Editing a minibinder against a bacterial xanthine dehydrogenase

The starting design is a 90-residue minibinder that lays its helices 1 and 3 against a bacterial xanthine dehydrogenase, or possibly one domain of it. All structures and changes in binding here are predictions, and none has been measured.

Target sequence: MPDISLTINGILKNITIDGKESLLEILRERFELFGAKEGCGYGACGSCTVIVNGKATTACTVRGLKKLDGIDVLTIEGLNPADGSLHPIQECFIEAGAVQCGFCTPGFVLRLHALFTENPNADDELLKTELSKHICRCTGYEAIWQAALASREKYR

Starting binder: GLKREYERLKELWVIFWDLVVEYFKEKERGNFEEIERRAKRLLEDLAELFKKSKDREFRRFVKDAIDNVLKLMRHMGVEDVDYEYYERLN

In silico complex, binder last:
Amino acid sequence: MPDISLTINGILKNITIDGKESLLEILRERFELFGAKEGCGYGACGSCTVIVNGKATTACTVRGLKKLDGIDVLTIEGLNPADGSLHPIQECFIEAGAVQCGFCTPGFVLRLHALFTENPNADDELLKTELSKHICRCTGYEAIWQAALASREKYR
Amino acid sequence: GLKREYERLKELWVIFWDLVVEYFKEKERGNFEEIERRAKRLLEDLAELFKKSKDREFRRFVKDAIDNVLKLMRHMGVEDVDYEYYERLN
């Protein structure tokens, strides 16, 4: 069984994989990082979104030695400030009422963080395109849209 | 297959978000005619996808999408849609 190394939230990890595991399974099962949620399994709902090498990525679709070895992964646990305070995007989601059950919130936060870090001047069209990569049942589109607009202002 | 079904759902979900953003652009003017027409078509396409699918989890995601379109249509004041029919799909 091959060994891989990957960086998770700034910490280098060396693990042995069986070649069938997804990044989502590794994060949840091996490292107990539960912020990335199990959803559809097909990259459609976005609940498993983490940041891989600076890009928002559905963790359930990252599998195999070539895709896993050497990646740099940021999860919601690694985004939160060490002092226990909320990240500005999380604050925007709470203030807009965009947090209900909380299942899809980590994915949205990480996707917006990646988007606005790379493109702080992202226009409404790009923002809409990124948000459309997430299907959230419990939180209304109205609150999500307002949260995303407010979040963008934190990076401008 | 199931992979292709999820790809179709993603395509329809992009359309939903297009409509959401257009709704916010037009809400002050109340000019929803085109958004309403597209929402009705999207609702029909999602219902077709729901009815054709055999996978329970996939059907749940499609139902969630249907519920979101119905919510948008209510916000626009659309009355000529059988809300109960779509809400009761299972």
């Amino acid at each position: 069984m091959p060994d891989i190394s990957l960086t998770i939230n700034g910490i280098l990890k060396n693990i042995t994989i069986d070649g069938k595991e997804s990044l989502l399974e590794i994060l949840r099962e091996r490292f107990e990082l539960f912020g990335a949620k199990e959803g559809c399994g097909y990259g459609a709902c976005g609940s498993c979104t983490v940041i891989v090498n600076g890009k928002a990525t559905t963790a359930c679709t990252v599998r195999g030695l070539k895709k896993l070895d050497g990646i740099d992964v940021l999860t919601i646990e690694g985004l939160n400030p060490a002092d226990g305070s909320l990240h500005p995007i999380q604050e925007c989601f709470i203030e807009a009422g965009a947090v209900q059950c909380g299942f899809c919130t980590p994915g949205f936060v990480l996707r917006l963080h990646a988007l606005f870090t790379e493109n702080p001047n992202a226009d409404d069209e790009l923002l809409k395109t990124e948000l459309s990569k997430h299907i959230c049942r419990c939180t209304g589109y109205e609150a999500i849209w307002q949260a995303a607009l407010a979040s963008r202002e934190k990076y401008r | 297959g199931l992979k292709r079904e999820y790809e179709r759902l993603k395509e329809l979900w992009v359309i939903f978000w297009d409509l959401v953003v257009e709704y916010f652009k037009e809400k002050e003017r109340g000019n929803f005619e085109e958004i309403e027409r597209r929402a009705k078509r999207l609702l029909e396409d999602l219902a077709e996808l729901f009815k054709k699918s055999k996978d329970r989890e996939f059907r749940r995601f499609v139902k969630d999408a249907i519920d979101n379109v119905l919510k948008l249509m209510r916000h626009m004041g659309v009355e000529d849609v059988d809300y109960e029919y779509y809400e009761r799909l299972n």

Binder helix 1 runs from the target loop around Tyr42 and Ala44, past Ile135, to a helical patch that includes Tyr141 and Trp145. Binder helix 3 lies alongside, touching the target's Gly39, Cys40, Cys45, Arg137 and Tyr141. Each step edits the best design so far, called the parent, and is compared with it.

1. The first step makes V20L + F61R, and the predicted outcome is a large decline in binding. Leu20 on helix 1 still touches target Tyr141, while Arg61 on helix 3 keeps the phenylalanine's contacts with target Gly39 and Cys45 but loses Cys40. Binder Leu72 and His75 both let go of Tyr141. Extra bulk at 20 or a charge at 61 could be responsible, and this step cannot separate them.

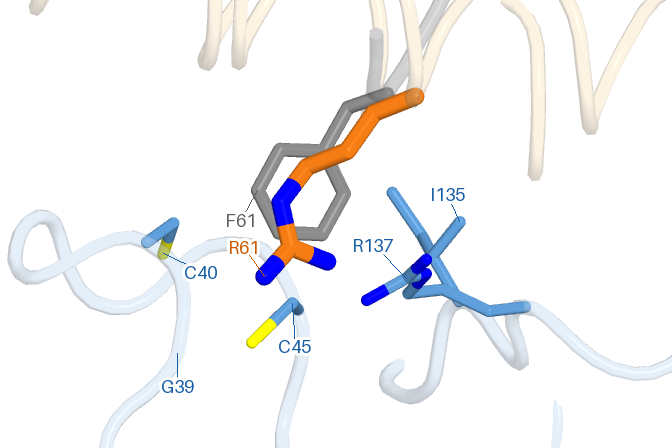
Close-up of F61R, with the old side chain gray, the new one orange, and target Gly39, Cys40, Cys45, Ile135 and Arg137 blue. Here and below, any dashes link polar atoms that lie close in one sampled model; the text goes by what most predictions agree on, which may be fewer bonds.

2. The binder bearing K27E is predicted to underperform the parent. Lys27 on helix 1 only grazes target Glu142, and the glutamate makes no lasting contact. Placing a negative charge near that carboxylate probably turns a weak attraction into repulsion.

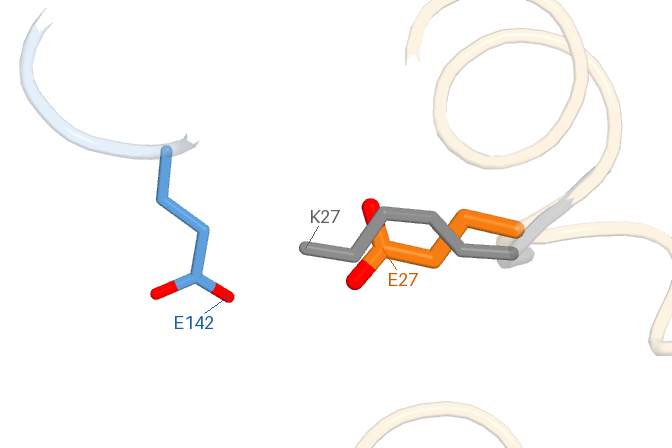
Close-up of K27E with target Glu142.

3. With V20I, the target is expected to find the binder a much looser partner. Isoleucine touches target Tyr141 as valine does, and binder Trp13 and Asn68 gain contact with that tyrosine. However, binder Leu72 loses it and His75 loses its hydrogen bond, as in step 1. One extra carbon seems enough to disturb the fit around the ring.

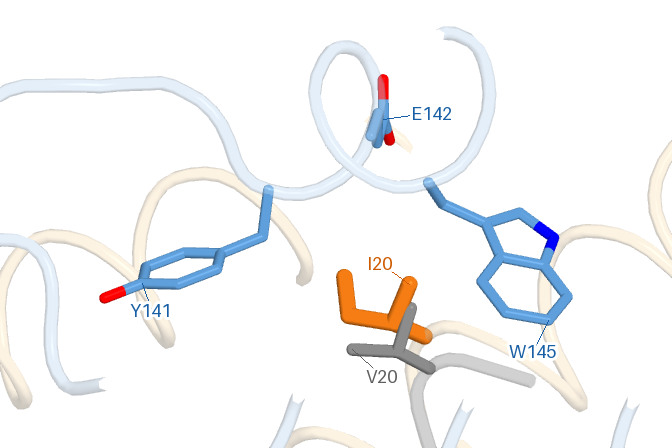
Close-up of V20I with target Tyr141, Glu142 and Trp145.

4. Relative to the parent, D18W makes a far poorer predicted binder. Asp18 on helix 1 forms a salt bridge with target Lys128, despite lying near the like-charged Glu125. Tryptophan cannot form that bridge and adds bulk, either of which may matter. The variant has no reliable modelled placement, so its new contacts are unknown.

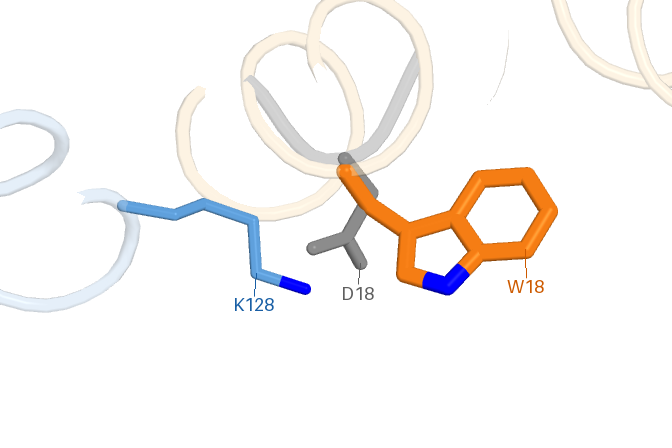
Close-up of D18W with target Lys128.

5. K10Y makes predicted binding much weaker. Lys10 on helix 1 rests against target Ala44, and with tyrosine there the binder's position becomes uncertain. A rigid ring may not fit where a flexible chain does, though no contacts are available to confirm it.

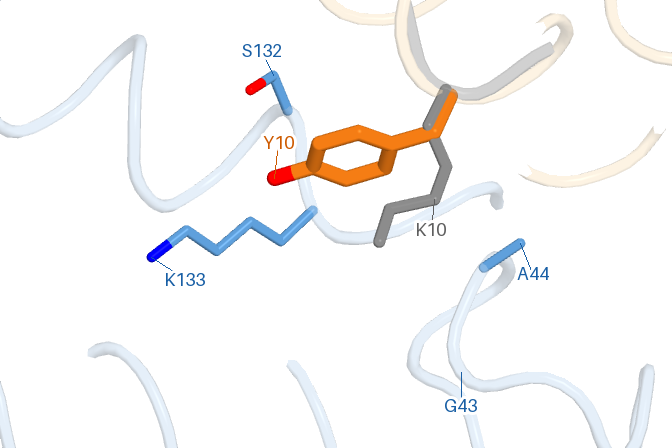
Close-up of K10Y with target Gly43, Ala44, Ser132 and Lys133.

6. For N68Q, the computed effect on binding is favorable. Asn68 on helix 3 only brushes target Cys136 and Tyr141, whereas glutamine hydrogen-bonds to the Tyr141 backbone. The extra methylene presumably brings the amide within reach. Binder Phe24 also gains contact with Tyr141, and binder Lys3 with target Tyr42. This design becomes the parent.

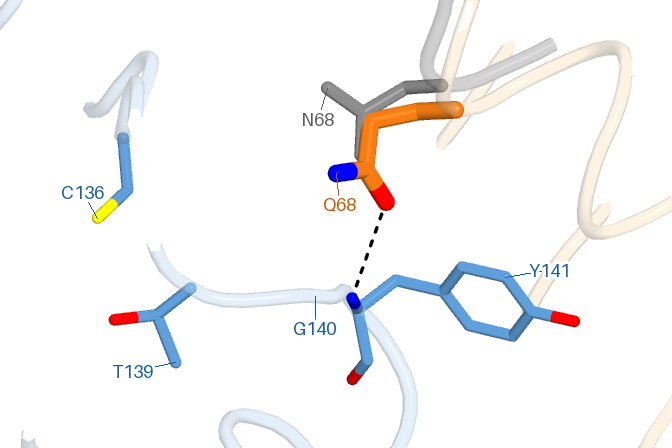
Close-up of N68Q with target Cys136, Thr139, Gly140 and Tyr141.

7. Next comes E57R, and the predicted outcome is an improvement. Glu57 on helix 3 has a salt bridge with target Arg137. Arginine gives that up, hydrogen-bonds to the backbone of target Gly39 and leans on Cys40. A long hydrogen-bond donor seems to gain more from this loop than the acid gains from its ion pair. The edit joins N68Q in the parent.

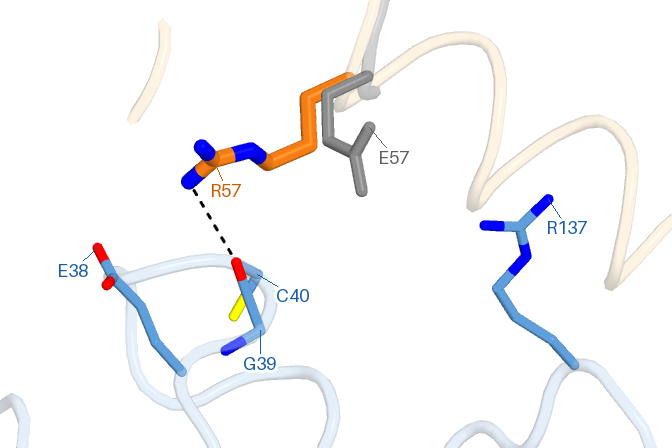
Close-up of E57R with target Glu38, Gly39, Cys40 and Arg137.

8. The binder bearing W17Q falls far short of the parent in predicted binding. Trp17 on helix 1 spans target Leu131, Ser132, Tyr141, Ile144 and Trp145, a largely hydrophobic patch. With glutamine, no dependable complex emerges, probably because a smaller, polar side chain cannot cover that surface.

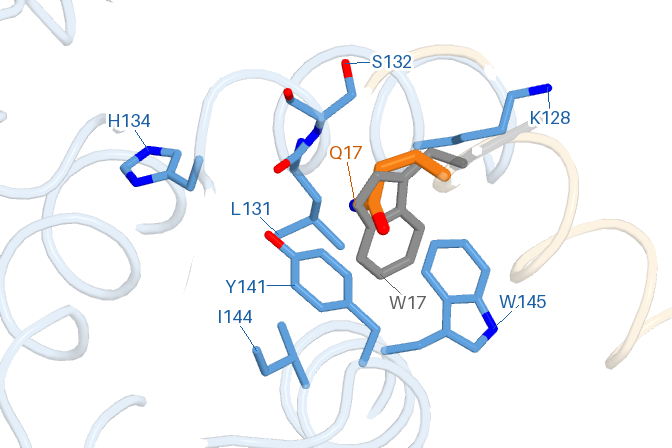
Close-up of W17Q with target Lys128, Leu131, Ser132, His134, Tyr141, Ile144 and Trp145.

9. With Y23F, the target is expected to find the binder an essentially unchanged partner. Tyr23 on helix 1 only skims target Tyr141, and phenylalanine has no consistent contact, so the hydroxyl appears to contribute little. The parent keeps its tyrosine.

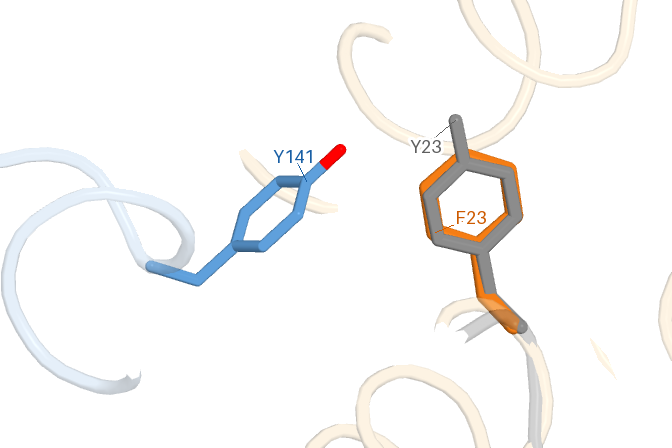
Close-up of Y23F with target Tyr141.

10. Relative to the parent, Y6M + W13S gives a much poorer predicted binder. On helix 1, Tyr6 covers target Cys40, Tyr42 and Ala44, while Trp13 lies on target Ser132 and Ile135 and hydrogen-bonds to the His134 backbone. Without both rings, the binder cannot be placed with confidence. Lost buried surface is a likely cause, but neither edit is tested alone.

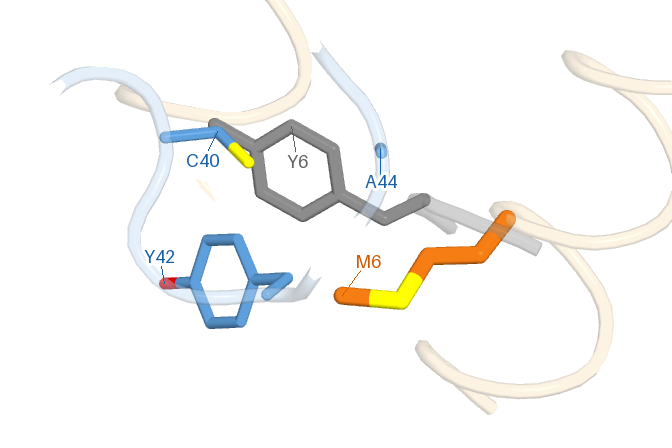
Close-up of Y6M with target Cys40, Tyr42 and Ala44.

11. W17F weakens predicted binding greatly. Phenylalanine keeps target Leu131 and Ser132 but no longer reaches Tyr141, Ile144 or Trp145. Binder Phe24 and Gln68 also lose their hold on Tyr141. Taken with step 8, this suggests the patch needs the full breadth of an indole, and aromatic character alone is insufficient.

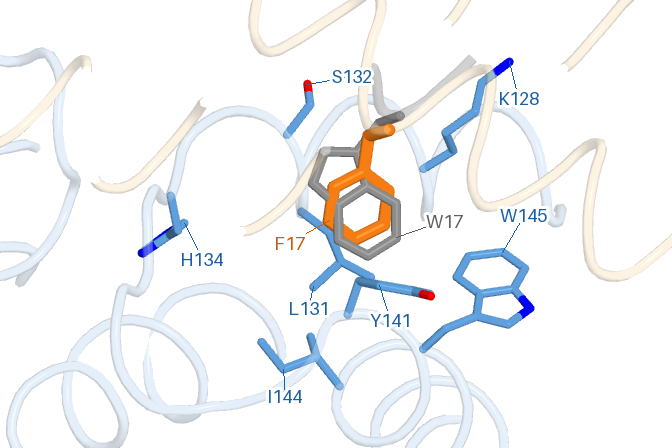
Close-up of W17F with target Lys128, Leu131, Ser132, His134, Tyr141, Ile144 and Trp145.

12. For K3Q, the computed effect is about nil. Lys3, at the start of helix 1, touches target Tyr42, and glutamine hardly does. Neither the positive charge nor that contact seems to count for much, and the edit is not kept.

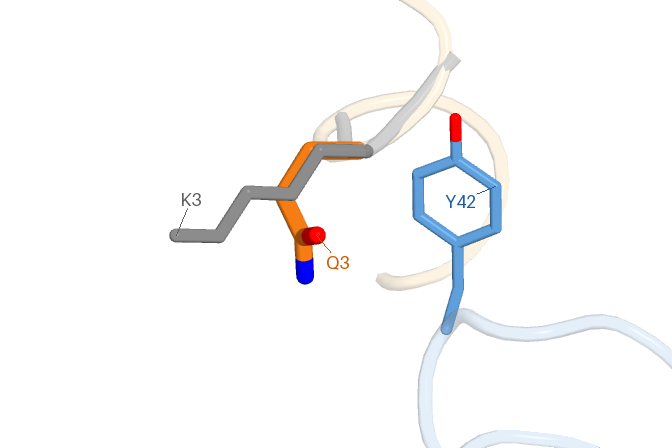
Close-up of K3Q with target Tyr42.

13. This step makes F24V, and the predicted outcome is a decline. On helix 1, valine keeps the ring's contacts with target Glu142 and Trp145 but loses Tyr141. Binder Gln68 moves its backbone hydrogen bond from target Tyr141 to Arg137, and binder Lys27 pairs with Glu142. These new links apparently do not make up for the lost aromatic coverage.

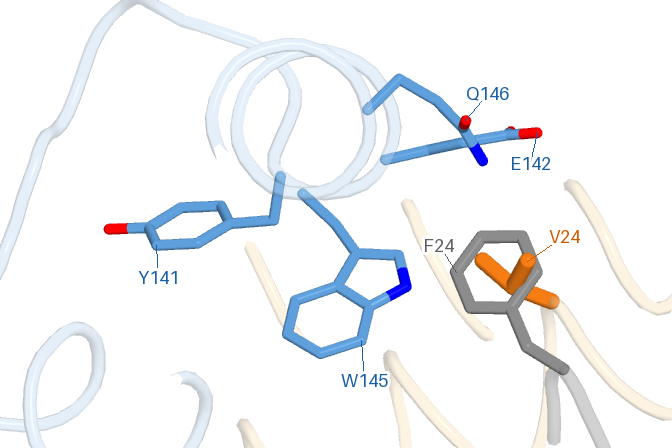
Close-up of F24V with target Tyr141, Glu142, Trp145 and Gln146.

14. The binder bearing K3E + K71R is predicted to outperform the parent. Glu3 touches target Tyr42 just as lysine does. On helix 3, Lys71 meets only target Tyr141, whereas arginine lies along Gly140, Tyr141 and Glu142 and forms a salt bridge with the glutamate. Binder Gln68 adds a hydrogen bond to the target Thr139 backbone, and binder His75 settles against Tyr141. The contacts point toward the arginine, but no variant isolates it. Both edits enter the parent.

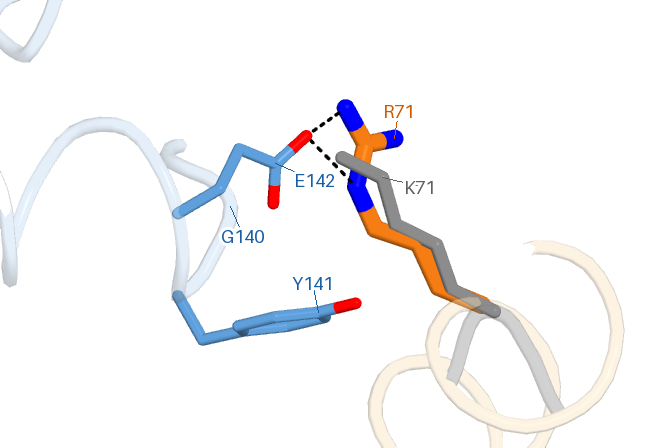
Close-up of K71R with target Gly140, Tyr141 and Glu142.

15. With W17Q applied to this newer parent, the target is again expected to find a far looser partner. The tryptophan's contacts across the hydrophobic patch give way to no trustworthy binding arrangement. The added contacts on helix 3 evidently cannot compensate.

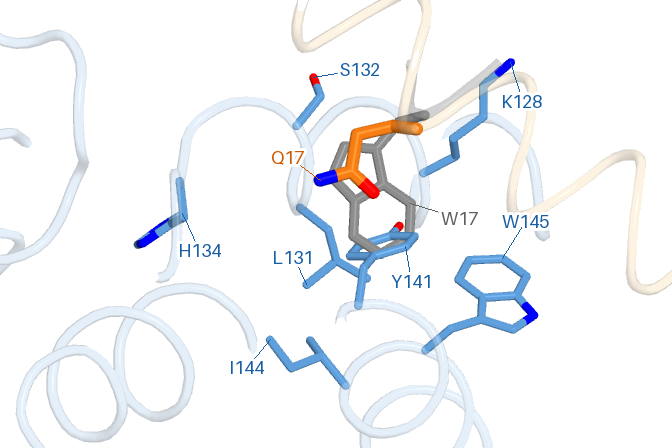
Close-up of W17Q with target Lys128, Leu131, Ser132, His134, Tyr141, Ile144 and Trp145.

16. Relative to the parent, V20A makes a poorer predicted binder. Alanine loses steady contact with target Tyr141, binder Trp17 loses target Trp145, and binder Gln68 loses its backbone hydrogen bonds. New salt bridges from binder Lys25 and Lys27 to target Asp124 and Glu142 do not rescue it. Since the larger residues also fare badly, valine's size looks well matched to this spot.

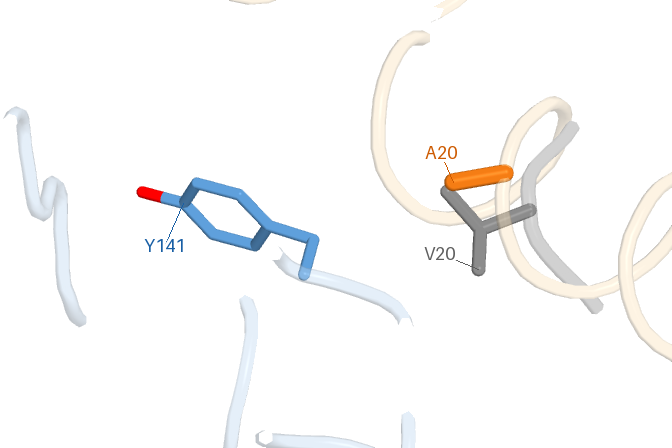
Close-up of V20A with target Tyr141.

17. L9W makes predicted binding far weaker. Tryptophan touches target Ile135 as Leu9 does, but along helix 1, Tyr6 loses target Cys40, Lys10 loses target Ala44 and Phe24 loses target Tyr141. Other contacts appear, including a hydrogen bond from binder Trp17 to the target Leu131 backbone, suggesting that the large ring shifts the helix.

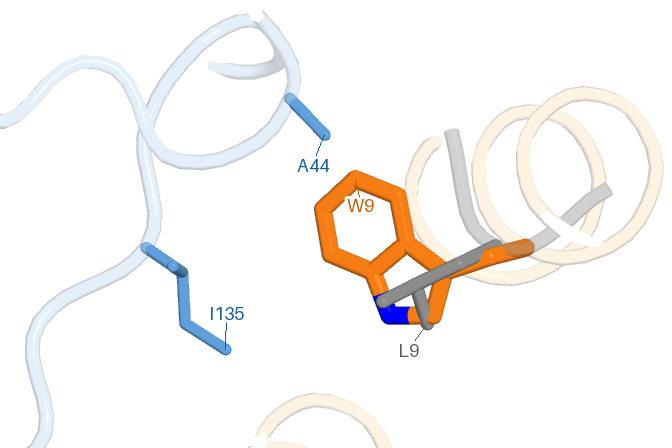
Close-up of L9W with target Ala44 and Ile135.

18. For L9H, the computed effect is strongly unfavorable. Histidine scarcely reaches target Ile135. Binder Phe61 moves off target Gly39 toward Ala44 and Ile135, and binder Arg57 loses target Cys40. With both rings faring badly, an aliphatic side chain seems the better match for the isoleucine.

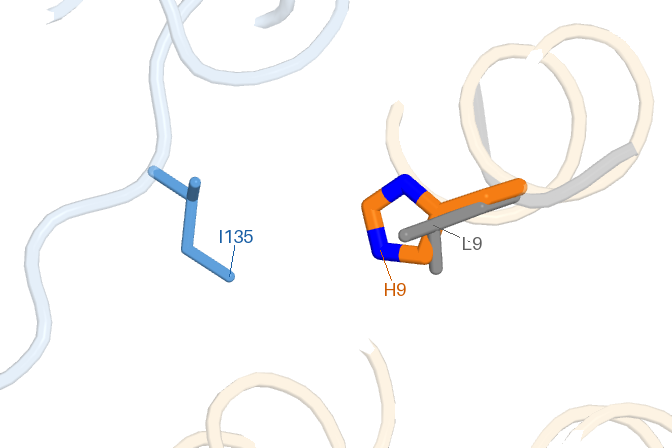
Close-up of L9H with target Ile135.

The best design overall comes from step 14 and carries K3E + E57R + N68Q + K71R. It is predicted to bind far better than the start, with a confidently modelled interface.

Final binder: GLEREYERLKELWVIFWDLVVEYFKEKERGNFEEIERRAKRLLEDLAELFKKSKDRRFRRFVKDAIDQVLRLMRHMGVEDVDYEYYERLN

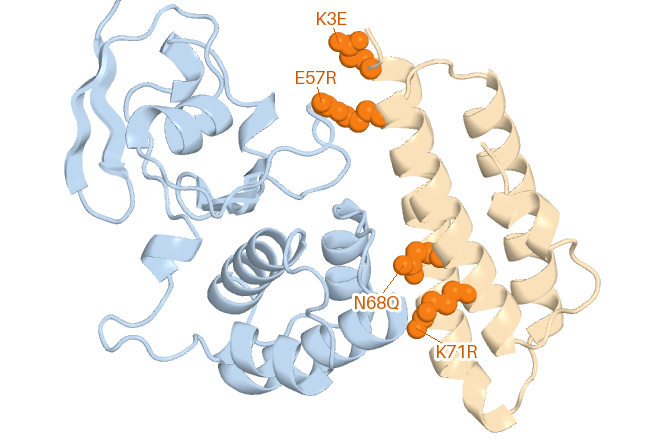
The whole final complex, with the target pale blue, the binder pale orange and the side chains that differ from the start as orange spheres.

So what does this target want? The predictions favor a closely fitted, mostly hydrophobic helix 1: tryptophan at 17 across the patch from target Leu131 to Trp145, valine at 20 and phenylalanine at 24 against target Tyr141, and leucine at 9 against target Ile135. They also favor keeping binder Lys10 and Asp18. Binder Tyr6, Trp13 and Phe61 look worth retaining, though each is changed only alongside another edit.

On helix 3, the predictions favor long polar side chains: arginine at 57 and glutamine at 68 to reach the target's backbone, and probably arginine at 71 to pair with target Glu142. Binder positions 3 and 23 appear tolerant of the changes tried. The edits to avoid, by these predictions, are those that shrink the aromatics at 17 or 24, resize Val20, put rings at 9, 10 or 18, or place an acid at 27 near target Glu142.